The target is a PemK/MazF family toxin from a type II toxin-antitoxin system of Thioclava.

Target sequence: MLTALSKRTSTSPCETTRPWSETIKAGDIISFRFPLQNAPANERPKARPCLVLAVSVCDGQRWLCVAYGTTIRRKARNILGIDLSRDEAAASGLDRATGFCGTRTVVIRTNDPALCVCPALRTPVIGKLADQPRKRMRIVQTRLLKKLETADRR

Starting minibinder sequence: MSRELDEFYEYLHENGRGGAILEKFALYVSLNPDITVEELMKYMKKNSDEAVKAWEEFLKEKQ

Modelled complex:
């Protein structure tokens, strides 16, 4: 019988429940210190909700394409963005309307030190896109891929 | 999935060459979840001159 104490005190890979780093997928929302371009050198980015826009798995290691997230204030909608209404954000595990920018991304591994792993929950995952915004994410993934392919081919 | 591909991804990341290449591969895999390593390598060779150049440089460094 698996015990809750064993899962709380041991390393994740040894149990029947797989760790977040082996199950994280596109559509997951993470707490991440997304890098700032114009911040003073002595300032560290604060943790914010960011969208895992895409995942590539190589030999058991995951590479994450992570999209910047921010509070939605007004229109300024990008066709490469995924905007969550207040209700969609709540259904996705967030407490306010949030927009994710598909043109502002970084690619990281699951051991990136900017991932904010909650000690109690042992995961940086704070939510998952609900069904409707997940459909919009798939459209954004397709648009962004085509944009990147076009830029490379000329 | 191949160890060689994982080493290539690390090479790209460590050399600051990974932005658009890695993003493109992650998007393609996310849209094609059953893709094999062979199919991904074929996609790379067909759709990214930048990635092909980087791959060739990576292979020379391994030797």

Every structure and every effect on binding described here is computed rather than measured.

## Trial 1: Y9F

Y9, on the binder's first helix, hydrogen-bonds to the target's S56 and rests against C58 and W63. Swap in Y9F and you get a weaker predicted binder than the parent, meaning the best design so far (here, the starting one). F9 keeps the ring contacts but has no hydroxyl for S56, which is the likely cost.

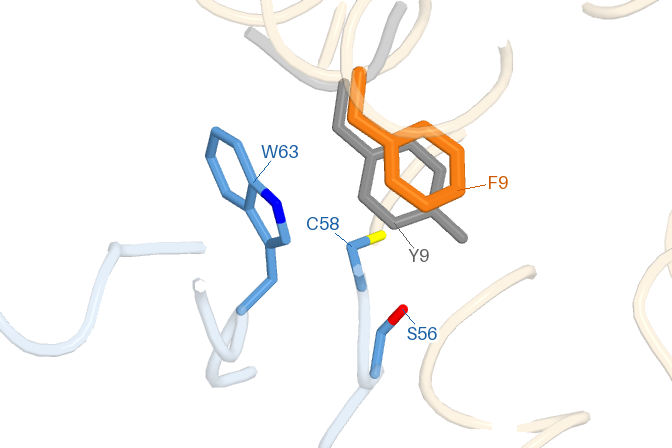
Y9F beside target S56, C58 and W63, with the old side chain gray, the new one orange and target residues blue. Each close-up shows one of several predicted models, with close polar atoms joined by dashes; the text goes by what most predictions agree on, which may be fewer bonds.

## Trial 2: D6N

This trial evaluates D6N, at a helix 1 aspartate touching the target's C58, D59 and Q61. The result is predicted to bind more tightly, and it becomes the parent. N6 hydrogen-bonds to target Q61 and W63. The amide probably helps by offering a hydrogen-bond donor while removing a negative charge next to the target's D59.

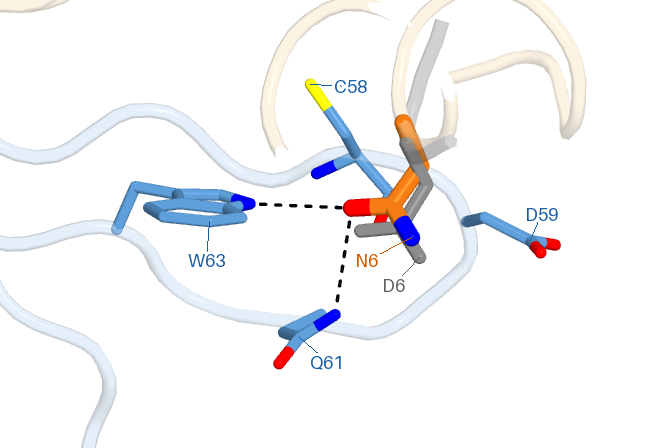
D6N with target C58, D59, Q61 and W63.

## Trial 3: Y9F alongside N6

With N6 in place, Y9 still bonds to target S56 and touches C58 and W63. Here's what Y9F does to this parent: it lowers predicted affinity. The ring contacts survive, and the backbone of binder A26 picks up a bond to S56, but that apparently doesn't make up for the hydroxyl. Y9 stays.

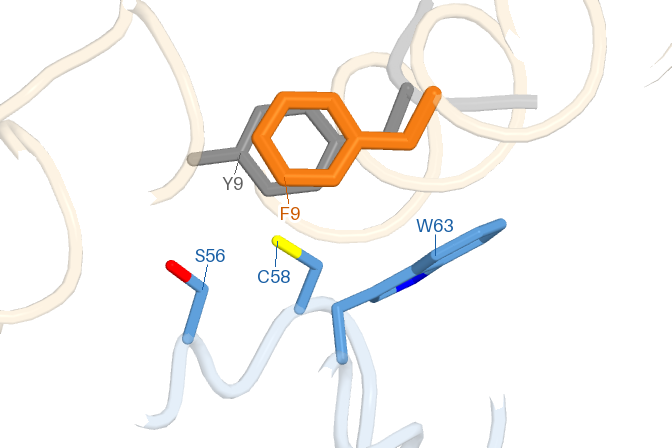
Y9F with target S56, C58 and W63.

## Trial 4: Y28W

Y28, on helix 2, leans on the target's L145. Swap in Y28W and the binder ends up weaker in the prediction. W28 still meets L145, while binder L27 loses touch with target L53. The larger ring gains no new partner and may nudge the helix, though the contacts offer little explanation.

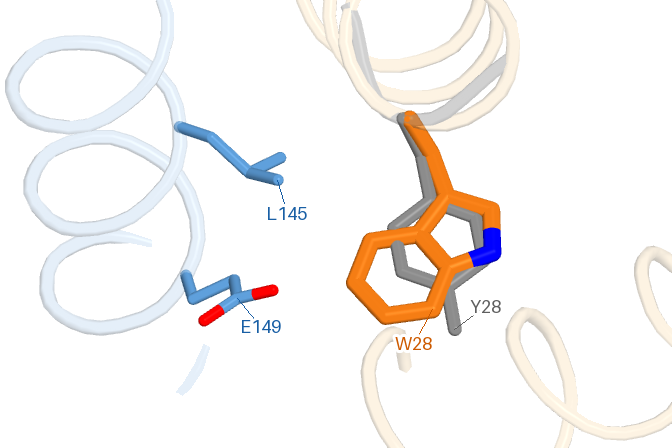
Y28W near target L145 and E149.

## Trial 5: L27N, S48A, D49E, E50Y

The swaps under evaluation are L27N, S48A, D49E and E50Y. L27, on helix 2, nestles among the target's L53, A54, Q141, L144 and L145. Loop residue S48 and the backbones of D49 and E50, on helix 4, hydrogen-bond to target D152.

Predicted binding is far looser, and the binder can no longer be placed reliably on the target. Putting a polar amide into L27's largely hydrophobic site is a plausible cause, but the swaps can't be separated.

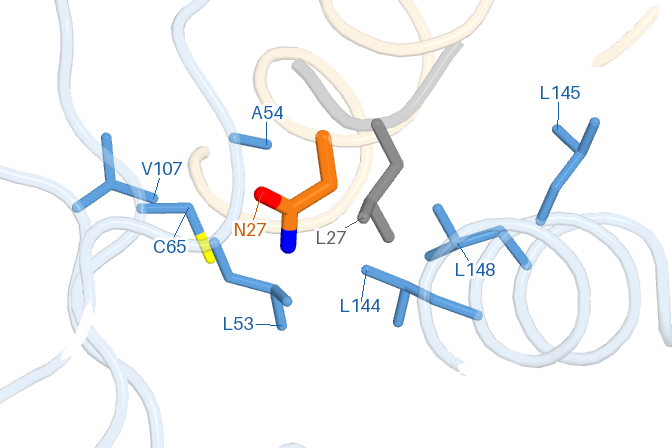
L27N among target L53, A54, C65, V107, L144, L145 and L148.

## Trial 6: K46M

K46, on helix 3, reaches the target's R154 through a backbone hydrogen bond. Here's what K46M does: it leaves predicted affinity about the same, and the parent is retained. M46 has no lasting contact with the target, which suggests that the R154 bond contributes little.

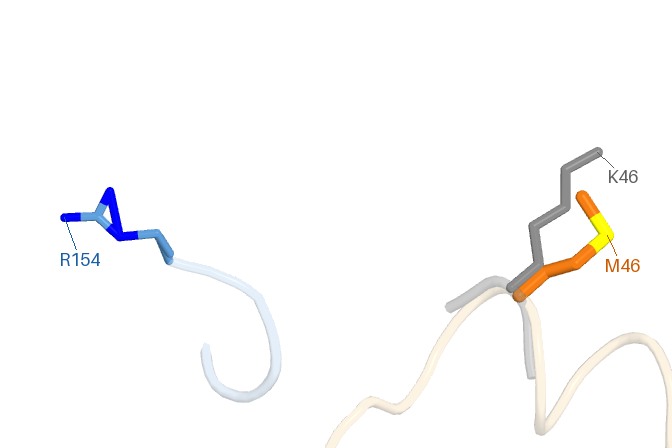
K46M near target R154.

## Trial 7: E50K

Binder E50 bonds to the target's D152 through its backbone, with the two negative side chains close together. Swap in E50K and the design is expected to bind much like the parent, so the swap isn't kept. K50 preserves the bond and lies against D152. Removing the repulsion looks attractive, but water may already screen these charges.

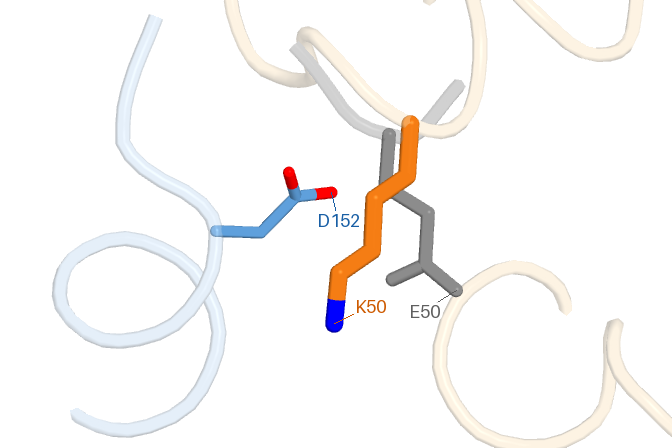
E50K beside target D152.

## Trial 8: A26V

Next to be evaluated is A26V, at a helix 2 alanine that touches only the target's A54. The resulting binder is modelled as tighter and becomes the parent. V26 reaches target S56 and W63 as well as A54, and binder H13 gains a hydrogen bond to the backbone of target V107. Valine's extra methyl groups probably fill space that alanine leaves open over the target's strands.

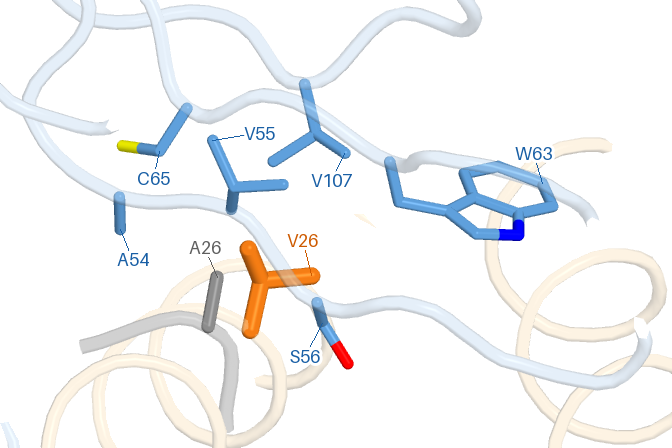
A26V with target A54, V55, S56, W63, C65 and V107.

## Trial 9: S30H

S30, on helix 2, touches the target's A54 and V55 and hydrogen-bonds to the V55 backbone. What S30H does is leave computed affinity essentially unchanged, so serine stays. H30 retains the A54 contact and the hydrogen bond but no longer nestles against V55. Either polar side chain seems able to serve that backbone.

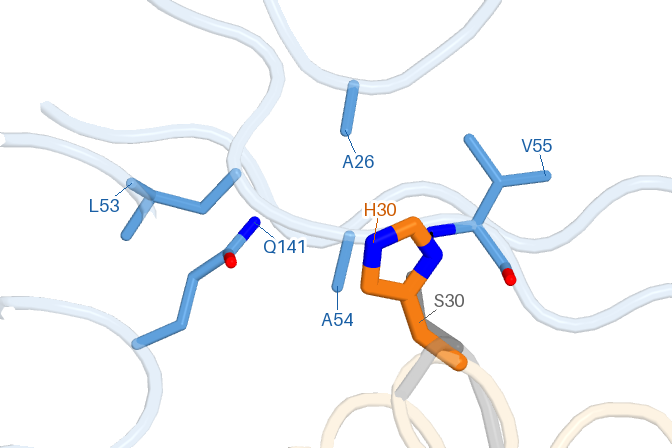
S30H near the target's own A26, L53, A54, V55 and Q141.

## Trial 10: E50K alongside V26

In the V26 parent, E50 still has its backbone bond to target D152 and its like charge nearby. Swap in E50K and predicted binding ends up level with the parent, which is retained. K50 touches D152 but this time lacks the backbone bond, so neither that bond nor the charge looks decisive.

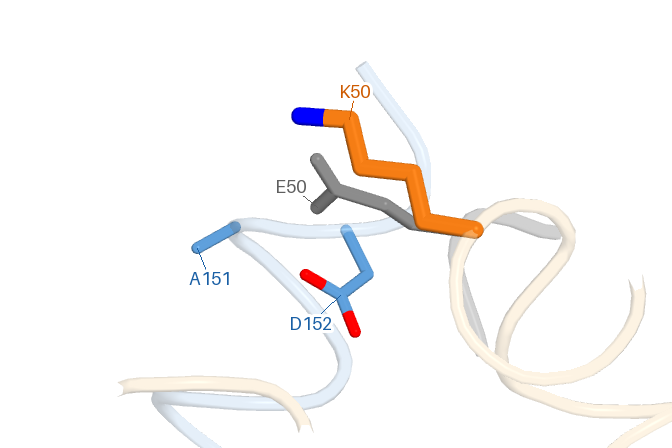
E50K with target A151 and D152.

## Trial 11: Y43G

This trial tests Y43G, at a helix 3 tyrosine that hydrogen-bonds to the target's E149. The result is a looser predicted binder than the parent. G43 makes no persistent contact with the target. The lost bond may be responsible, and glycine's flexibility could also destabilize the helix.

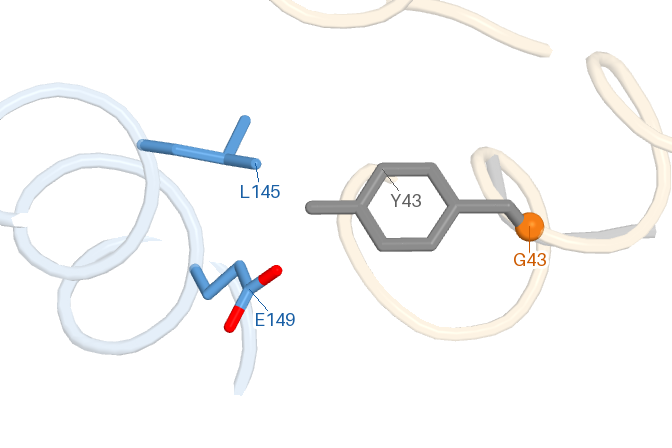
Y43G near target L145 and E149.

## Trial 12: Y9F, E23I, K24M, E50K

Y9F and E50K return together with E23I and K24M. In the parent, Y9 bonds to target S56 and E50 sits by target D152. On helix 2, E23 bonds to the target's T105 and touches C65 and L148, while K24 contacts L148 and forms a salt bridge with D152.

Here's what the combination does: it raises predicted affinity, and all four swaps are carried forward. I23 lies against target T105 and L148, and M24 against L148 and E149. F9 keeps its ring contacts, and K50 touches D152.

Nonpolar side chains plausibly suit the area around L148 better than charged ones. Since Y9F alone scores as a loss and E50K alone as neutral, positions 23 and 24 are the natural suspects, but neither is isolated and the swaps may depend on one another.

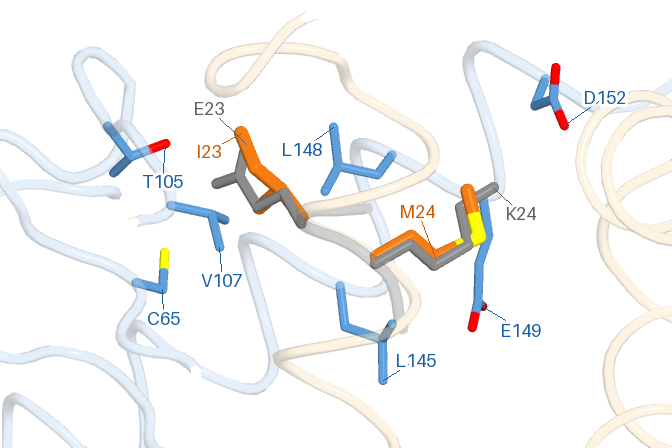
E23I and K24M with target C65, T105, V107, L145, L148, E149 and D152.

## Trial 13: R17E, I23P, Y28K, V29K

The binder's loop residue R17 pairs backbone to backbone with target V107 and forms a salt bridge with D112. I23 touches target T105 and L148, Y28 meets L145, and V29 meets S56. Swap in R17E, I23P, Y28K and V29K, and the binder comes out weaker in the prediction.

E17 lets go of the target and P23 shifts to V107, while both lysines keep their positions' old partners. An acid facing D112 and a proline within helix 2 are both plausible liabilities.

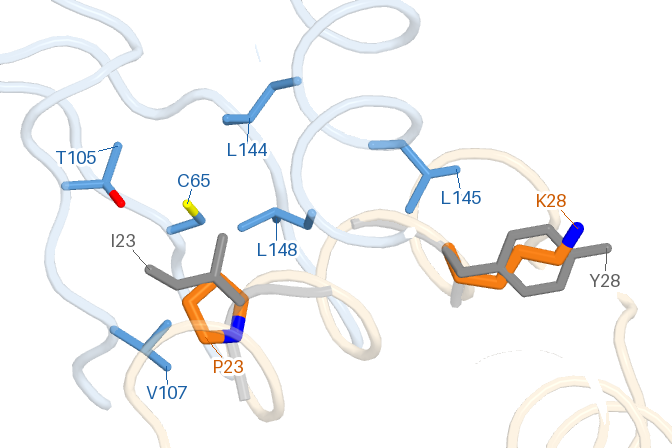
I23P and Y28K with target C65, T105, V107, L144, L145 and L148.

## Trial 14: R3M, F9Y, I23V, F25D

Under evaluation are R3M, F9Y, I23V and F25D. R3 forms a salt bridge with target D59, F9 touches C58 and W63, I23 touches T105 and L148, and F25 only grazes S56. The variant is predicted to bind more loosely than the parent.

M3 loses the salt bridge, V23 loses target T105, and Y9 doesn't recover its bond to S56. D25 makes no stable target contact and might disturb the binder's own fold. Any of these could contribute.

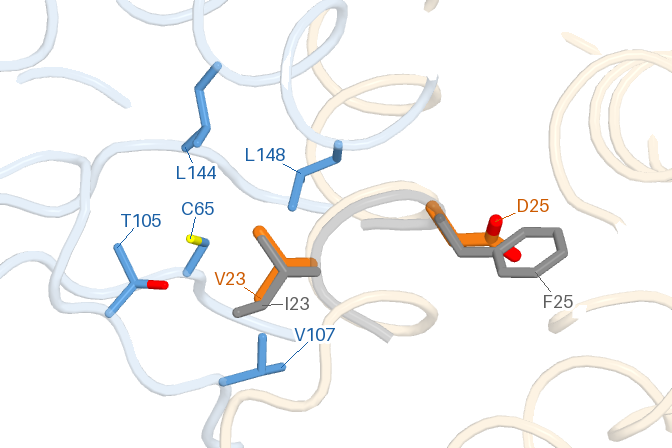
I23V and F25D with target C65, T105, V107, L144 and L148.

## Trial 15: Y43W

Binder Y43 both touches and hydrogen-bonds to the target's E149. Here's what Y43W does: it lowers computed affinity. W43 keeps both interactions, so the local contacts don't explain the drop. Elsewhere, binder I23 loses target T105 and K50 loses its backbone bond to D152, hinting that the bulkier ring shifts how the binder sits.

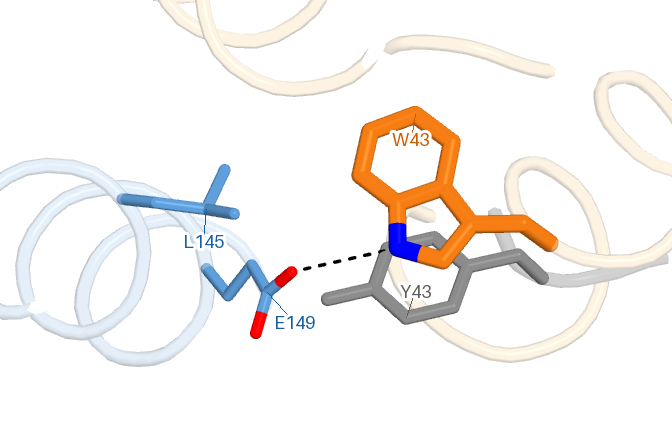
Y43W near target L145 and E149.

## Trial 16: F9V, R17V, S30H, N47Q

In the parent, F9 covers target C58 and W63, R17 holds V107 and D112, S30 engages A54 through S56, and N47 touches E149. Swap in F9V, R17V, S30H and N47Q, and you get a far weaker predicted binder.

V9 loses target C58 and V17 disengages. H30 keeps the V55 bond and adds one to target Q141, while Q47 still meets E149. Because S30H alone is neutral on an earlier parent, the losses at positions 9 and 17 look the likelier causes.

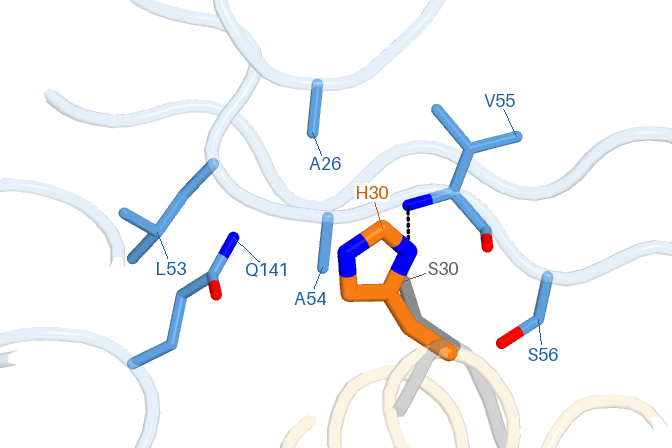
S30H near the target's A26, L53, A54, V55, S56 and Q141.

## Trial 17: R3K

The swap evaluated here is R3K, at the helix 1 arginine that pairs with the target's D59. The result is modelled as about as tight as the parent, and R3 stays. K3 touches D59 without forming the salt bridge, so that bridge may be dispensable, at least while a positive charge remains nearby.

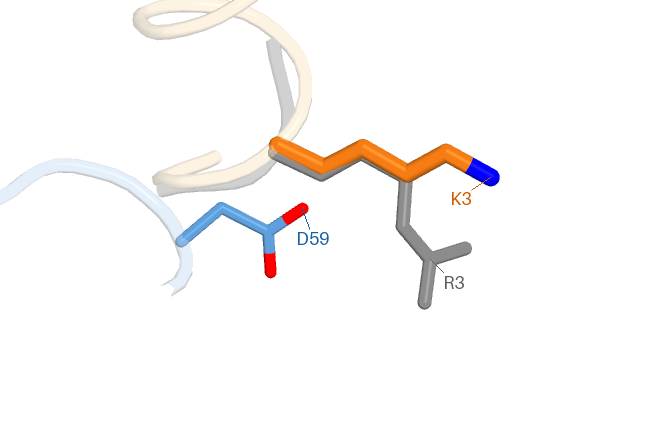
R3K beside target D59.

## Trial 18: R3D, N6P, E10N, Y28F

Binder R3 and E10 form salt bridges with target D59 and R109, respectively. N6 bonds to target W63 and touches C58 and Q61, and Y28 leans on L145. Here's what R3D, N6P, E10N and Y28F do together: they lower predicted affinity sharply.

D3 leaves the target, P6 loses the W63 bond, and N10 touches W63 without the bridge to R109. F28 still meets L145. Stripping helix 1 of these polar links while adding a proline probably accounts for much of the drop, though no single swap can be blamed.

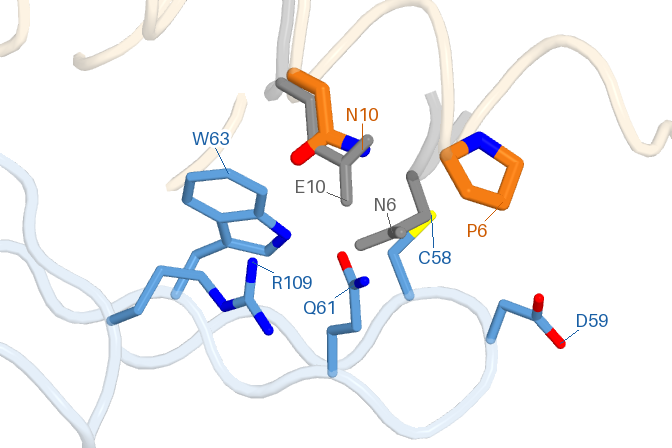
N6P and E10N with target C58, D59, Q61, W63 and R109.

## The final design and what the target wants

The best design is the one from trial 12. It carries D6N, Y9F, E23I, K24M, A26V and E50K, and is predicted to bind far better than the start, with a confidently modelled interface.

Final sequence: MSRELNEFFEYLHENGRGGAILIMFVLYVSLNPDITVEELMKYMKKNSDKAVKAWEEFLKEKQ

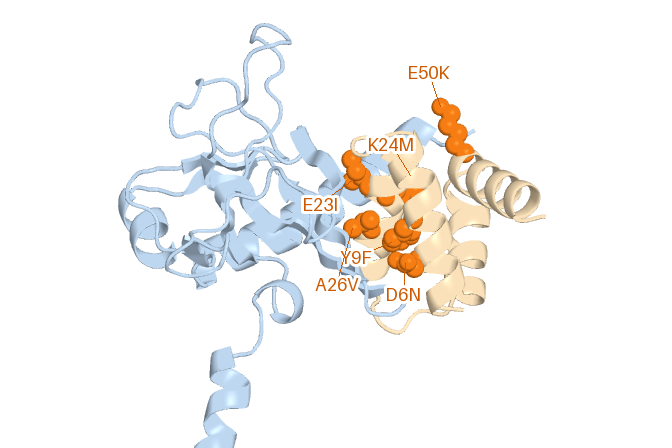
The final complex, with the target pale blue, the binder pale orange and side chains that differ from the start as orange spheres.

The predictions favor a binder whose helix 2 lays nonpolar side chains across the target's strands and the helix bearing L144, L145 and L148. That means valine over alanine at binder position 26 and, on evidence from combined swaps, isoleucine at 23, methionine at 24 and leucine at 27. Position 30 takes serine or histidine to bond with the target's V55 backbone.

On helix 1, they favor asparagine at 6 and an aromatic ring at 9, around target C58 and W63. Tyrosine beats phenylalanine in the isolated comparisons, even though the final design has F9. The binder's R3, E10 and R17 complement target D59, R109 and D112 and look worth keeping, with lysine acceptable at 3. Tyrosine is the preferred residue among those tried at 28 and 43, while the single swaps at 46 and 50 matter little.

The predictions disfavor tryptophan at 28 or 43 and glycine at 43. Less certainly, since these come only in combinations, they also argue against prolines in the contact helices, a polar residue at 27, a small one at 9, and acids facing the target's D59 or D112.